Target, a DUF6894 domain-containing protein from Methylobacterium: MALYFFEVADPEFSIRDFDGTECTDGNAALEEALRTLCEVAADQPEKYNGRPLRIDVLDDSQRNVFSCEIQLTTTVHALNRLRSAA

Starting binder, a nanobody (VHH): QVQLVESGGGLVQPGGSLRLSCAASGFIFSIFAMNWVRQPPGKGLEWVSGISSNGGITTYADSVEGRFTIIRDNDKKMVYLQMTSLKTEDTAVYYCARERSLVPPGSLESVAVEGQGTQVTVSS

Folding the sequences together gives this model.
């Protein structure tokens, strides 16, 4: 068990984690961070379509041990002369 | 998995006080805003109060403002609702809910009810 801190940011805000969370190890902390990214993006897919959500995982020495990010991408294919030219 | 366990409900007389507790686990508690919501008998869910991840911003429904106080303890992963001046219309099952987004708490639309709730009954 070790204490890990999760620093969260998108282009508009950041959250500093002053209290931390006990995790079995760094891989467990990374799994928590990845699950959080997925949960938040799924609840707000429009917001994170083209804008990133990032979590930095810090250990108890305040070293950044993992950085992970999620960003959705959408390609809109233009309809030319065949359809929505109107 | 998100786990929220509510407790502290009971039967009280009008004008009485109660303190509800919520024990949280299974998520990074210190980065999420938390809410209390309630379900009165025969009615849908009603947002009651919210608190930001660091506790610096609190919000209340008009019907409870001035009577209820939301508190969190990030070290213990606890949320509390201190209720005073209770009225019969406060009778409901109270649920602790995590905010779905990482922004300040605000509304019923942004919360997920996970727990069993705790019953508060205000009657003479």
């Amino acid at each position: 068990m070790a204490l890990y801190f999760f620093e969260v940011a998108d282009p508009e805000f950041s959250i500093r984690d002053f209290d931390g969370t006990e995790c079995t190890d760094g891989n467990a902390a990374l799994e928590e961070a990845l699950r959080t990214l997925c949960e938040v993006a799924a609840d707000q897919p429009e917001k994170y379509n083209g804008r990133p959500l990032r979590i930095d995982v810090l250990d108890d020495s305040q070293r950044n041990v993992f950085s992970c990010e999620i960003q959705l991408t959408t390609t809109v294919h233009a309809l030319n002369r065949l359809r929505s030219a109107a | 998995q998100v786990q929220l366990v509510e407790s502290g409900g009971g039967l009280v007389q009008p004008g009485g006080s109660l303190r509800l507790s919520c024990a949280a686990s299974g998520f990074i508690f210190s980065i999420f805003a938390m809410n209390w919501v309630r379900q009165p008998p025969g009615k849908g869910l009603e947002w009651v109060s919210g608190i930001s991840s660091n506790g610096g911003i609190t919000t209340y429904a008009d019907s409870v403002e001035g009577r209820f106080t939301i508190i969190r303890d990030n070290d213990k992963k606890m949320v509390y609702l201190q209720m005073t001046s209770l009225k019969t219309e406060d009778t409901a099952v109270y649920y602790c809910a995590r905010e779905r987004s990482l922004v300040p708490p605000g509304s019923l639309e942004s919360v997920a009810v996970e727990g069993q709730g705790t019953q508060v009954t205000v009657s003479s």

The target site combines a helical face (Glu32, Thr36, Glu39, Val40, Asp43), hydrophobic strand residues (Phe6, Val8, Phe13, Ile15) and an acidic loop (Asp17, Asp19). Numbering is sequential along each chain and follows no antibody scheme. All structures and outcomes here are computed, with no assay behind them.

## Step 1: Positions 30 and 102

Q: Binder Ser30 hydrogen-bonds to target Asp17, and binder Leu102 rests against target Phe13, Ile15 and Val40. Should serine 30 to alanine and leucine 102 to phenylalanine go into affinity maturation?

A: No; the pair is predicted to undermine binding, so the start remains the running best. No reliable pose emerges. A lost hydroxyl or an oversized ring could be responsible.

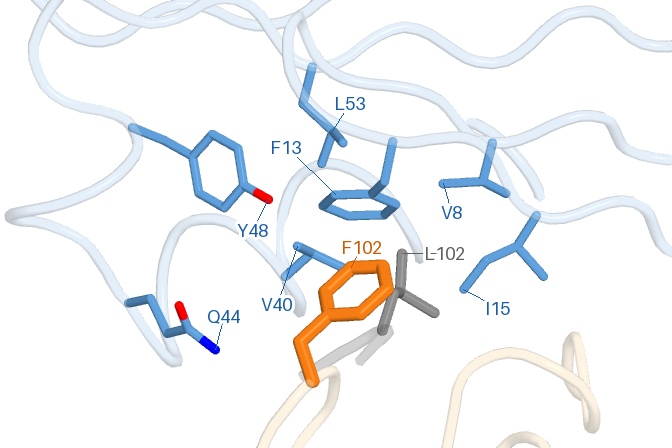
Leucine 102 to phenylalanine, old side chain gray and new orange, with target residues including Phe13, Ile15 and Val40 in blue. Throughout, dashed lines are the polar contacts of just the one model drawn; a bond that most other predictions lack is treated as absent in the text.

## Step 2: Position 100

Q: Binder Arg100 lies against target Asp43. Is it true that arginine 100 to histidine would leave binding unaffected?

A: Yes, predicted binding is essentially unaffected, and the swap is not kept. His100 touches and hydrogen-bonds to target Asp43, with a backbone hydrogen bond to target Gln44. Extra polar bonds apparently bring no net benefit here.

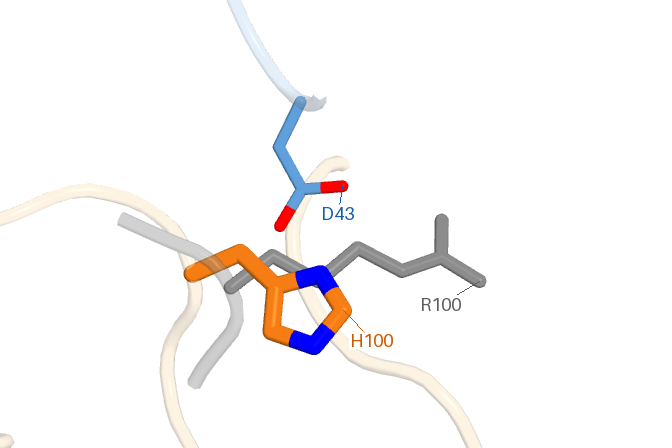
Arginine 100 to histidine beside target Asp43.

## Step 3: Positions 28 and 101

Q: Binder Ile28 contacts target Phe6 and Glu32, while binder Ser101 grazes target Gln44. Could isoleucine 28 to valine with serine 101 to glycine give a tighter hold?

A: No, the modelled hold is looser, and neither is kept. The binder cannot be placed with confidence. Valine may fill less space, or glycine may slacken its loop.

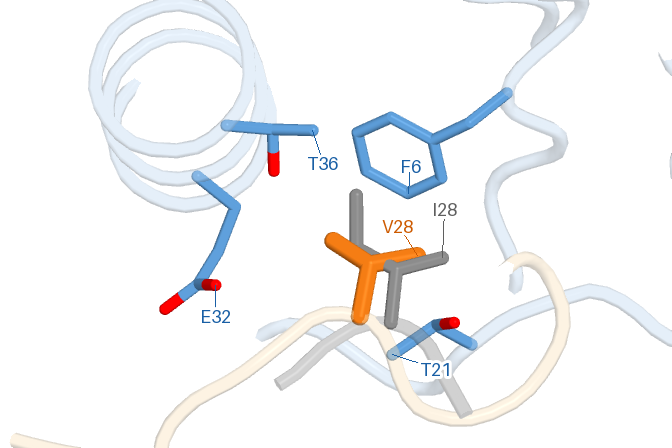
Isoleucine 28 to valine near target Phe6, Thr21, Glu32 and Thr36.

## Step 4: Position 100

Q: Binder Arg100 still leans on target Asp43. After arginine 100 to leucine, how well does the nanobody bind?

A: Far better, by prediction, and this becomes the running best. Leu100 keeps the contact with target Asp43, and binder Leu102 now reaches target Asp10. Despite the nearby acid, a nonpolar side chain seems to seat this loop better than arginine or histidine.

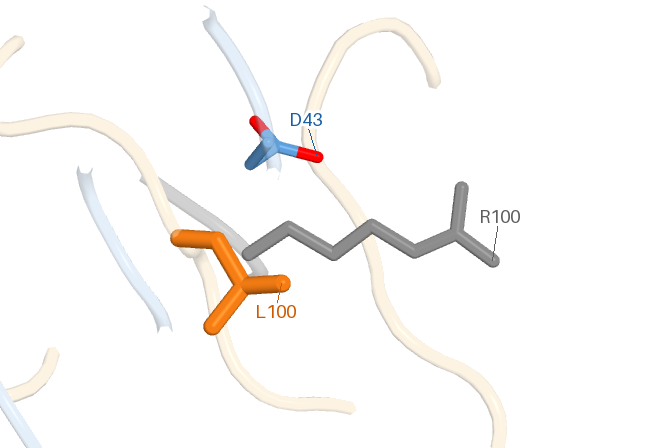
Arginine 100 to leucine beside target Asp43.

## Step 5: Position 98

Q: Binder Arg98 forms a salt bridge with target Glu39. Does arginine 98 to asparagine impair binding?

A: Yes, computed binding is severely impaired, so arginine stays. No dependable pose remains. Asparagine is short and neutral, so the missing salt bridge is the likely cause.

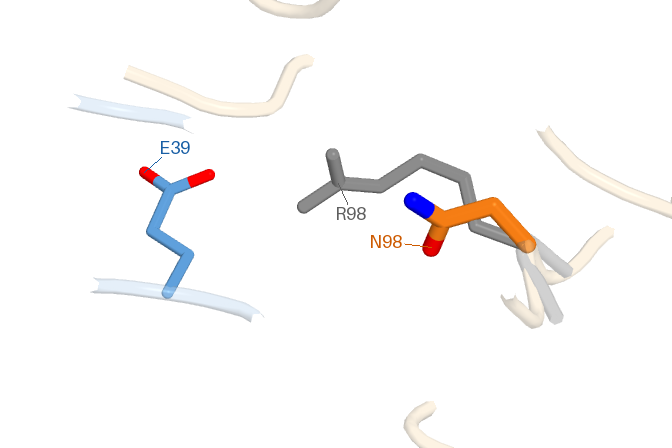
Arginine 98 to asparagine beside target Glu39.

## Step 6: Positions 26 and 110

Q: Binder Gly26 brushes target Glu32, and binder Ser110 hydrogen-bonds to target Asp43 and Gln44. Should glycine 26 to leucine and serine 110 to arginine go forward?

A: They are optional; predicted binding is about the same, and the running best stands. Leu26 finds no stable partner, while Arg110 trades the hydrogen bonds for packing against target Gln44. Those bonds may be dispensable, unless the swaps offset each other.

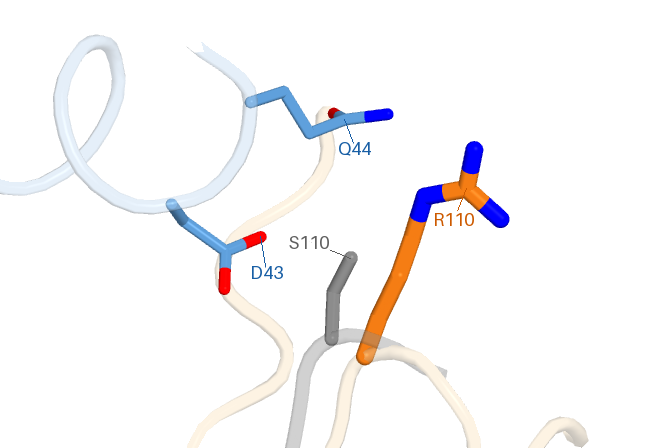
Serine 110 to arginine near target Asp43 and Gln44.

## Step 7: Positions 28 and 57

Q: Binder Ile28 touches target Phe6 and Glu32, whereas binder Ile57 has no lasting target contact. Is it true that isoleucine 28 to leucine with isoleucine 57 to lysine would leave binding unaffected?

A: No, binding is expected to rise, and both join the running best. Leu28 adds target Thr21 to the earlier contacts, while Lys57 stays unengaged. Leucine may fit better, or lysine's charge may suit this acidic target from a distance.

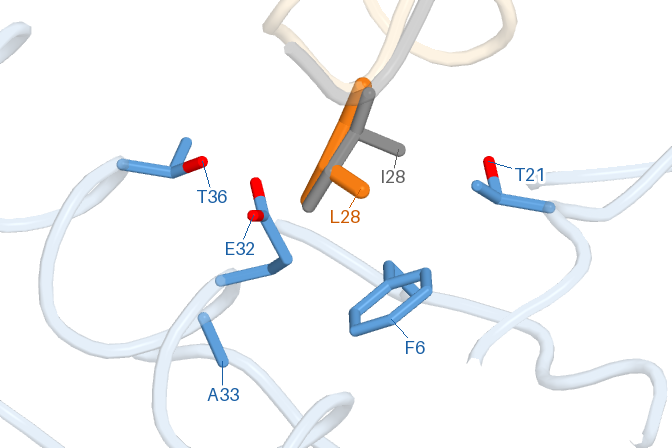
Isoleucine 28 to leucine near target Phe6, Thr21 and Glu32.

## Step 8: Positions 56 and 103

Q: Binder Gly56 has no consistent target partner, and binder Val103 rests on target Phe13. Could glycine 56 to aspartate with valine 103 to threonine tighten the hold?

A: Yes, the predicted hold is tighter, and both are carried forward. Thr103, similar in shape to valine but more polar, still meets target Phe13, and Asp56 gains no steady partner. The contacts do not explain the improvement.

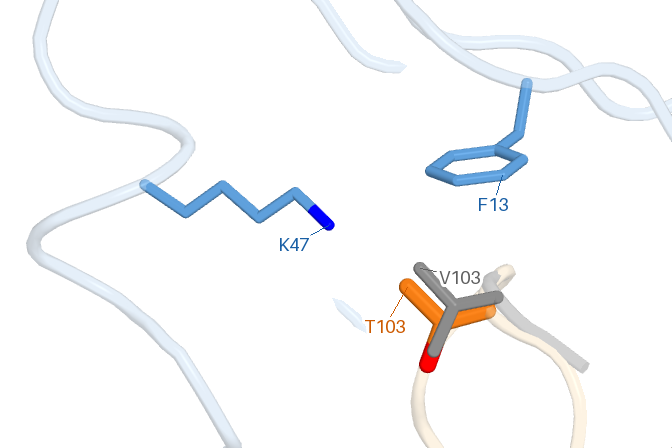
Valine 103 to threonine near target Phe13 and Lys47.

## Step 9: Position 101

Q: Binder Ser101 only skims target Gln44. After serine 101 to leucine, how well does the nanobody bind?

A: Far less well in the model, so serine stays. Leu101 reaches target Ile15 and Val40, and backbone hydrogen bonds form to target Gln44 and Lys47. However, binder Phe32 loses target Thr36 and Val40, and binder Ile31 loses target Val8. The larger side chain probably displaces these neighbours.

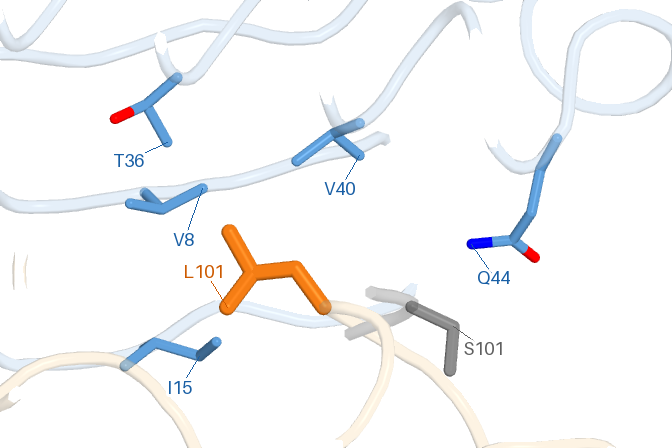
Serine 101 to leucine near target Ile15, Val40 and Gln44.

## Step 10: Positions 28 and 101

Q: Binder Leu28 sits among target Phe6, Thr21 and Glu32, and binder Ser101 grazes target Gln44. Does leucine 28 to arginine with serine 101 to histidine impair binding?

A: Yes, predicted binding falls sharply, and both are dropped. No trustworthy pose is found. A long, charged residue beside target Phe6 and added bulk at binder position 101 are both plausible causes.

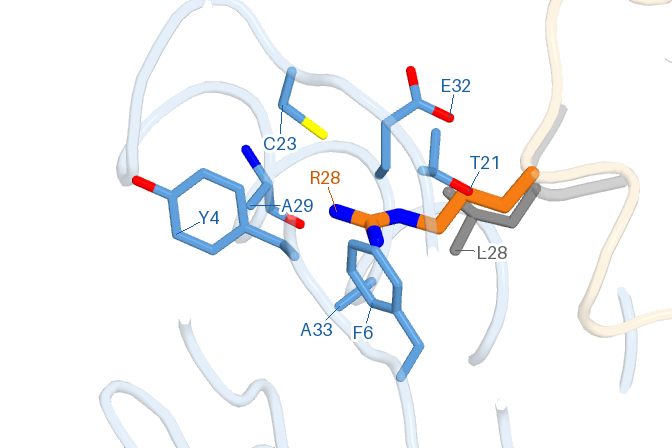
Leucine 28 to arginine, laid onto the earlier design's pose, near target Phe6, Thr21 and Glu32.

## Step 11: Positions 28 and 100

Q: Binder Leu28 contacts target Phe6, Thr21 and Glu32, and binder Leu100 meets target Asp43. Should leucine 28 to glycine and leucine 100 to lysine enter affinity maturation?

A: No; together they are predicted to undermine binding badly. The binder's placement becomes uncertain. Glycine removes a packing side chain and lysine restores a positive charge at 100, so either could contribute.

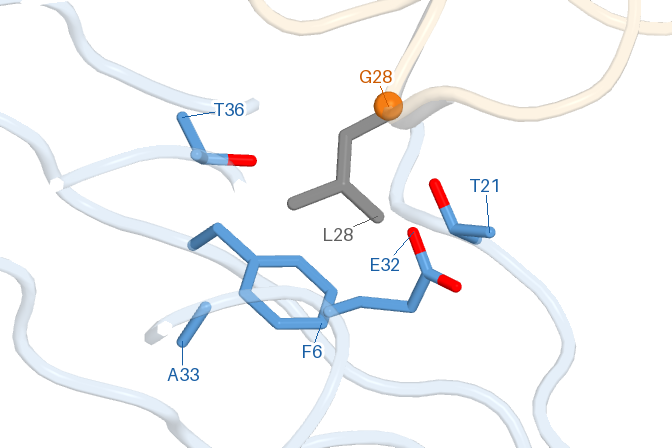
Leucine 28 to glycine, laid onto the earlier design's pose, near target Phe6, Thr21 and Glu32.

## Step 12: Position 101

Q: Binder Ser101 makes only glancing contact with target Gln44. Is it true that serine 101 to asparagine would leave binding unaffected?

A: No, computed binding drops, and serine stays. Asn101 touches and hydrogen-bonds to target Gln44, but binder Leu102 gives up target Val8, Ala9 and Asp10 for Val40. Again, a larger residue here seems to disturb its neighbours' packing.

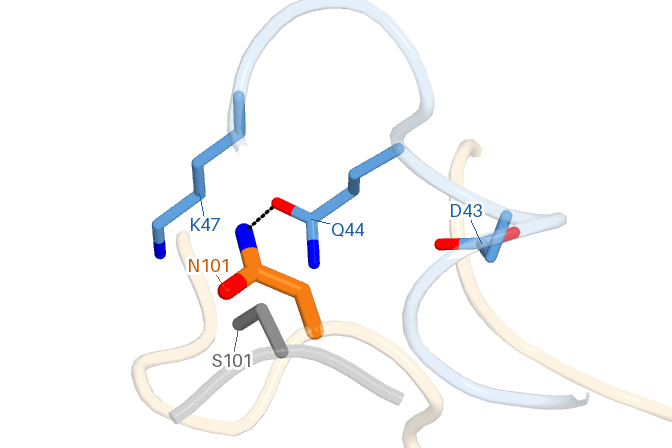
Serine 101 to asparagine near target Asp43, Gln44 and Lys47.

## Step 13: Positions 28 and 31

Q: Binder Leu28 touches target Phe6, Thr21 and Glu32, and binder Ile31 touches target Phe6, Val8 and Asp17. Could leucine 28 to isoleucine with isoleucine 31 to leucine give a tighter hold?

A: No, the modelled hold is much looser, and the pair is discarded. Ile28 loses target Thr21, and Leu31 keeps only target Phe6. Binder Phe32, Asn54 and Leu102 lose target Val40, Phe18 and Leu53, respectively. Since these side chains are isomers, branching probably matters.

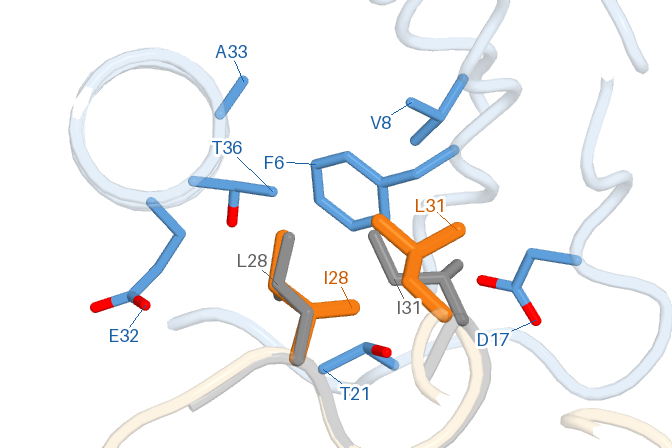
Leucine 28 to isoleucine and isoleucine 31 to leucine near target Phe6, Val8, Asp17 and Thr21.

## Step 14: Position 28

Q: Binder Leu28 lies against target Phe6, Thr21 and Glu32. After leucine 28 to isoleucine alone, how well does the nanobody bind?

A: About as well, by prediction, so leucine stays. Ile28 loses target Thr21, while binder Pro104 gains target Phe13. This points to Leu31 as the problem in step 13, and suggests Leu28 alone does not explain step 7.

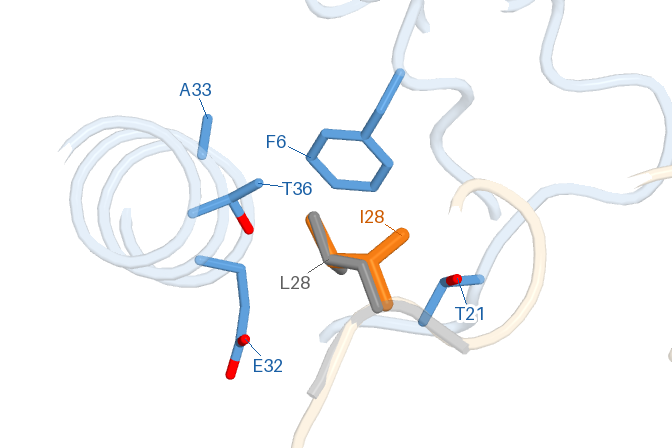
Leucine 28 to isoleucine near target Phe6, Thr21 and Glu32.

## Step 15: Positions 30 and 101

Q: Binder Ser30 hydrogen-bonds to target Asp17, and binder Ser101 brushes target Gln44. Does serine 30 to arginine with serine 101 to threonine impair binding?

A: Yes, predicted binding is greatly impaired, and both serines stay. Arg30 forms a salt bridge with target Asp19 and hydrogen-bonds to target Arg16's backbone, while Thr101 rests on target Gln44. Yet binder Ile31 loses target Phe6 and Asp17, and binder Leu102 loses target Val8. The lost packing may outweigh the new bonds.

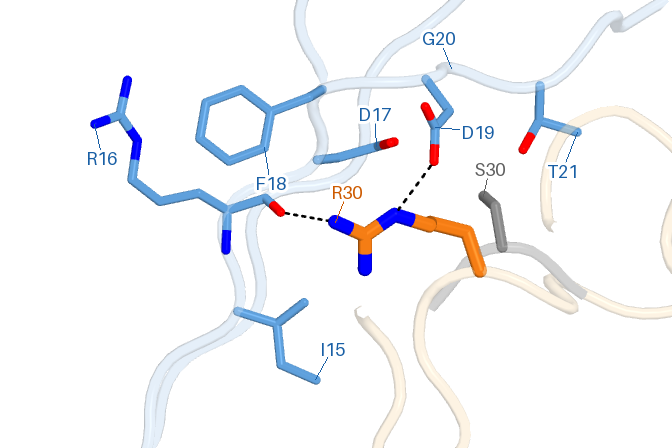
Serine 30 to arginine near target Arg16, Asp17 and Asp19.

## Step 16: Positions 28 and 100

Q: Binder Leu28 meets target Phe6, Thr21 and Glu32, and binder Leu100 meets target Asp43. Should leucine 28 to isoleucine and leucine 100 to lysine go forward?

A: No; computed binding is far weaker. Ile28 loses target Thr21, and Lys100 still touches target Asp43. Binder Ile31 loses target Phe6, and binder Leu102 trades target Ala9 and Asp10 for Val40. Because Ile28 alone is neutral, lysine is the likely cause, matching a nonpolar preference at 100.

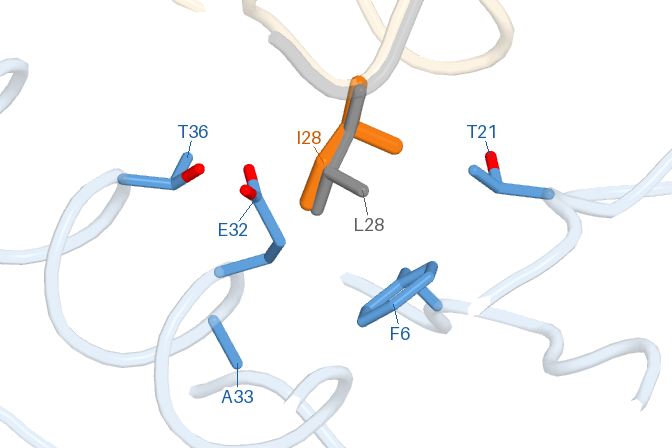
Leucine 28 to isoleucine among target Phe6, Thr21, Glu32 and Thr36.

## Step 17: Positions 32 and 98

Q: Binder Phe32 covers target Thr36 and Val40, and binder Arg98 pairs with target Glu39. Is it true that phenylalanine 32 to methionine with arginine 98 to phenylalanine would leave binding unaffected?

A: No, binding is expected to drop steeply, and neither is kept. No convincing pose results. Losing the salt bridge could suffice, as step 5 suggests, so methionine's own effect is unknown.

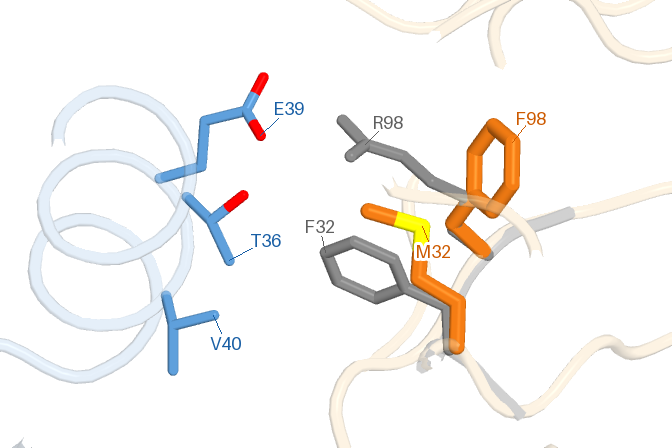
Phenylalanine 32 to methionine and arginine 98 to phenylalanine, laid onto the earlier design's pose, near target Thr36, Glu39 and Val40.

## Step 18: Positions 30 and 110

Q: Binder Ser30 hydrogen-bonds to target Asp17, and binder Ser110 to target Asp43 and Gln44. Could serine 30 to lysine with serine 110 to glutamine tighten the hold?

A: No, the predicted hold is far looser, and both are dropped. The pose shifts, with Lys30 hydrogen-bonding to target Gly20's backbone and Gln110 touching target Gln44. Binder Arg98 and Leu100 gain contacts, but binder Ile31 loses target Phe6 and Asp17, and binder Asn54 loses target Phe18. As in step 15, a long residue at 30 may unseat Ile31.

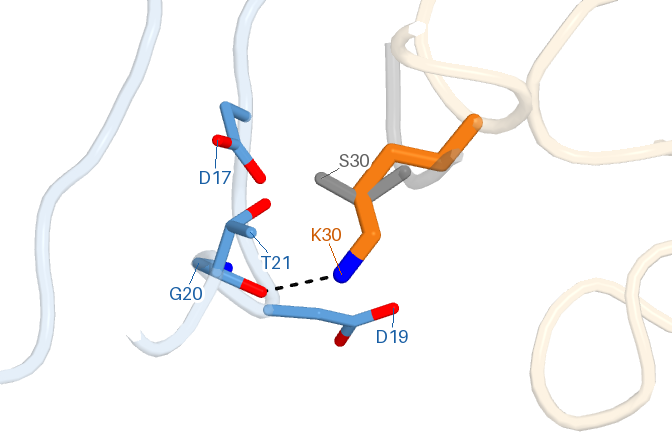
Serine 30 to lysine near target Asp17, Asp19 and Gly20.

## What the predictions favor

The overall best is the design from step 8: QVQLVESGGGLVQPGGSLRLSCAASGFLFSIFAMNWVRQPPGKGLEWVSGISSNGDKTTYADSVEGRFTIIRDNDKKMVYLQMTSLKTEDTAVYYCARELSLTPPGSLESVAVEGQGTQVTVSS

It carries Leu28, Asp56, Lys57, Leu100 and Thr103, has a confidently modelled interface, and is predicted to bind far better than the start.

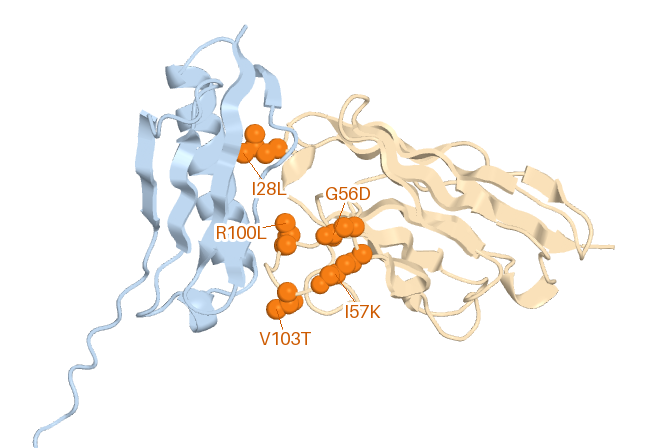
The final complex, target pale blue and binder pale orange, with side chains that differ from the start as orange spheres.

The predictions favor closely fitted hydrophobic packing, even on this acidic target. That means leucine or isoleucine at binder position 28 against target Phe6, and isoleucine at 31 against target Phe6 and Val8. Binder Phe32 covers the target helix and binder Leu102 the strands, though neither is varied alone. At binder position 100, leucine is preferred to arginine, histidine and apparently lysine.

The clearest polar requirement is binder Arg98 opposite target Glu39. Serine suits binder position 101, and probably 30, where it bonds to target Asp17. Binder Asp56, Lys57 and Thr103 are supported only as parts of paired swaps.

The predictions argue against removing the salt bridge, enlarging either of those serines, or adding positive charge merely because an acid is near. New contacts tend not to pay when they cost binder Ile31, Phe32 or Leu102 their packing.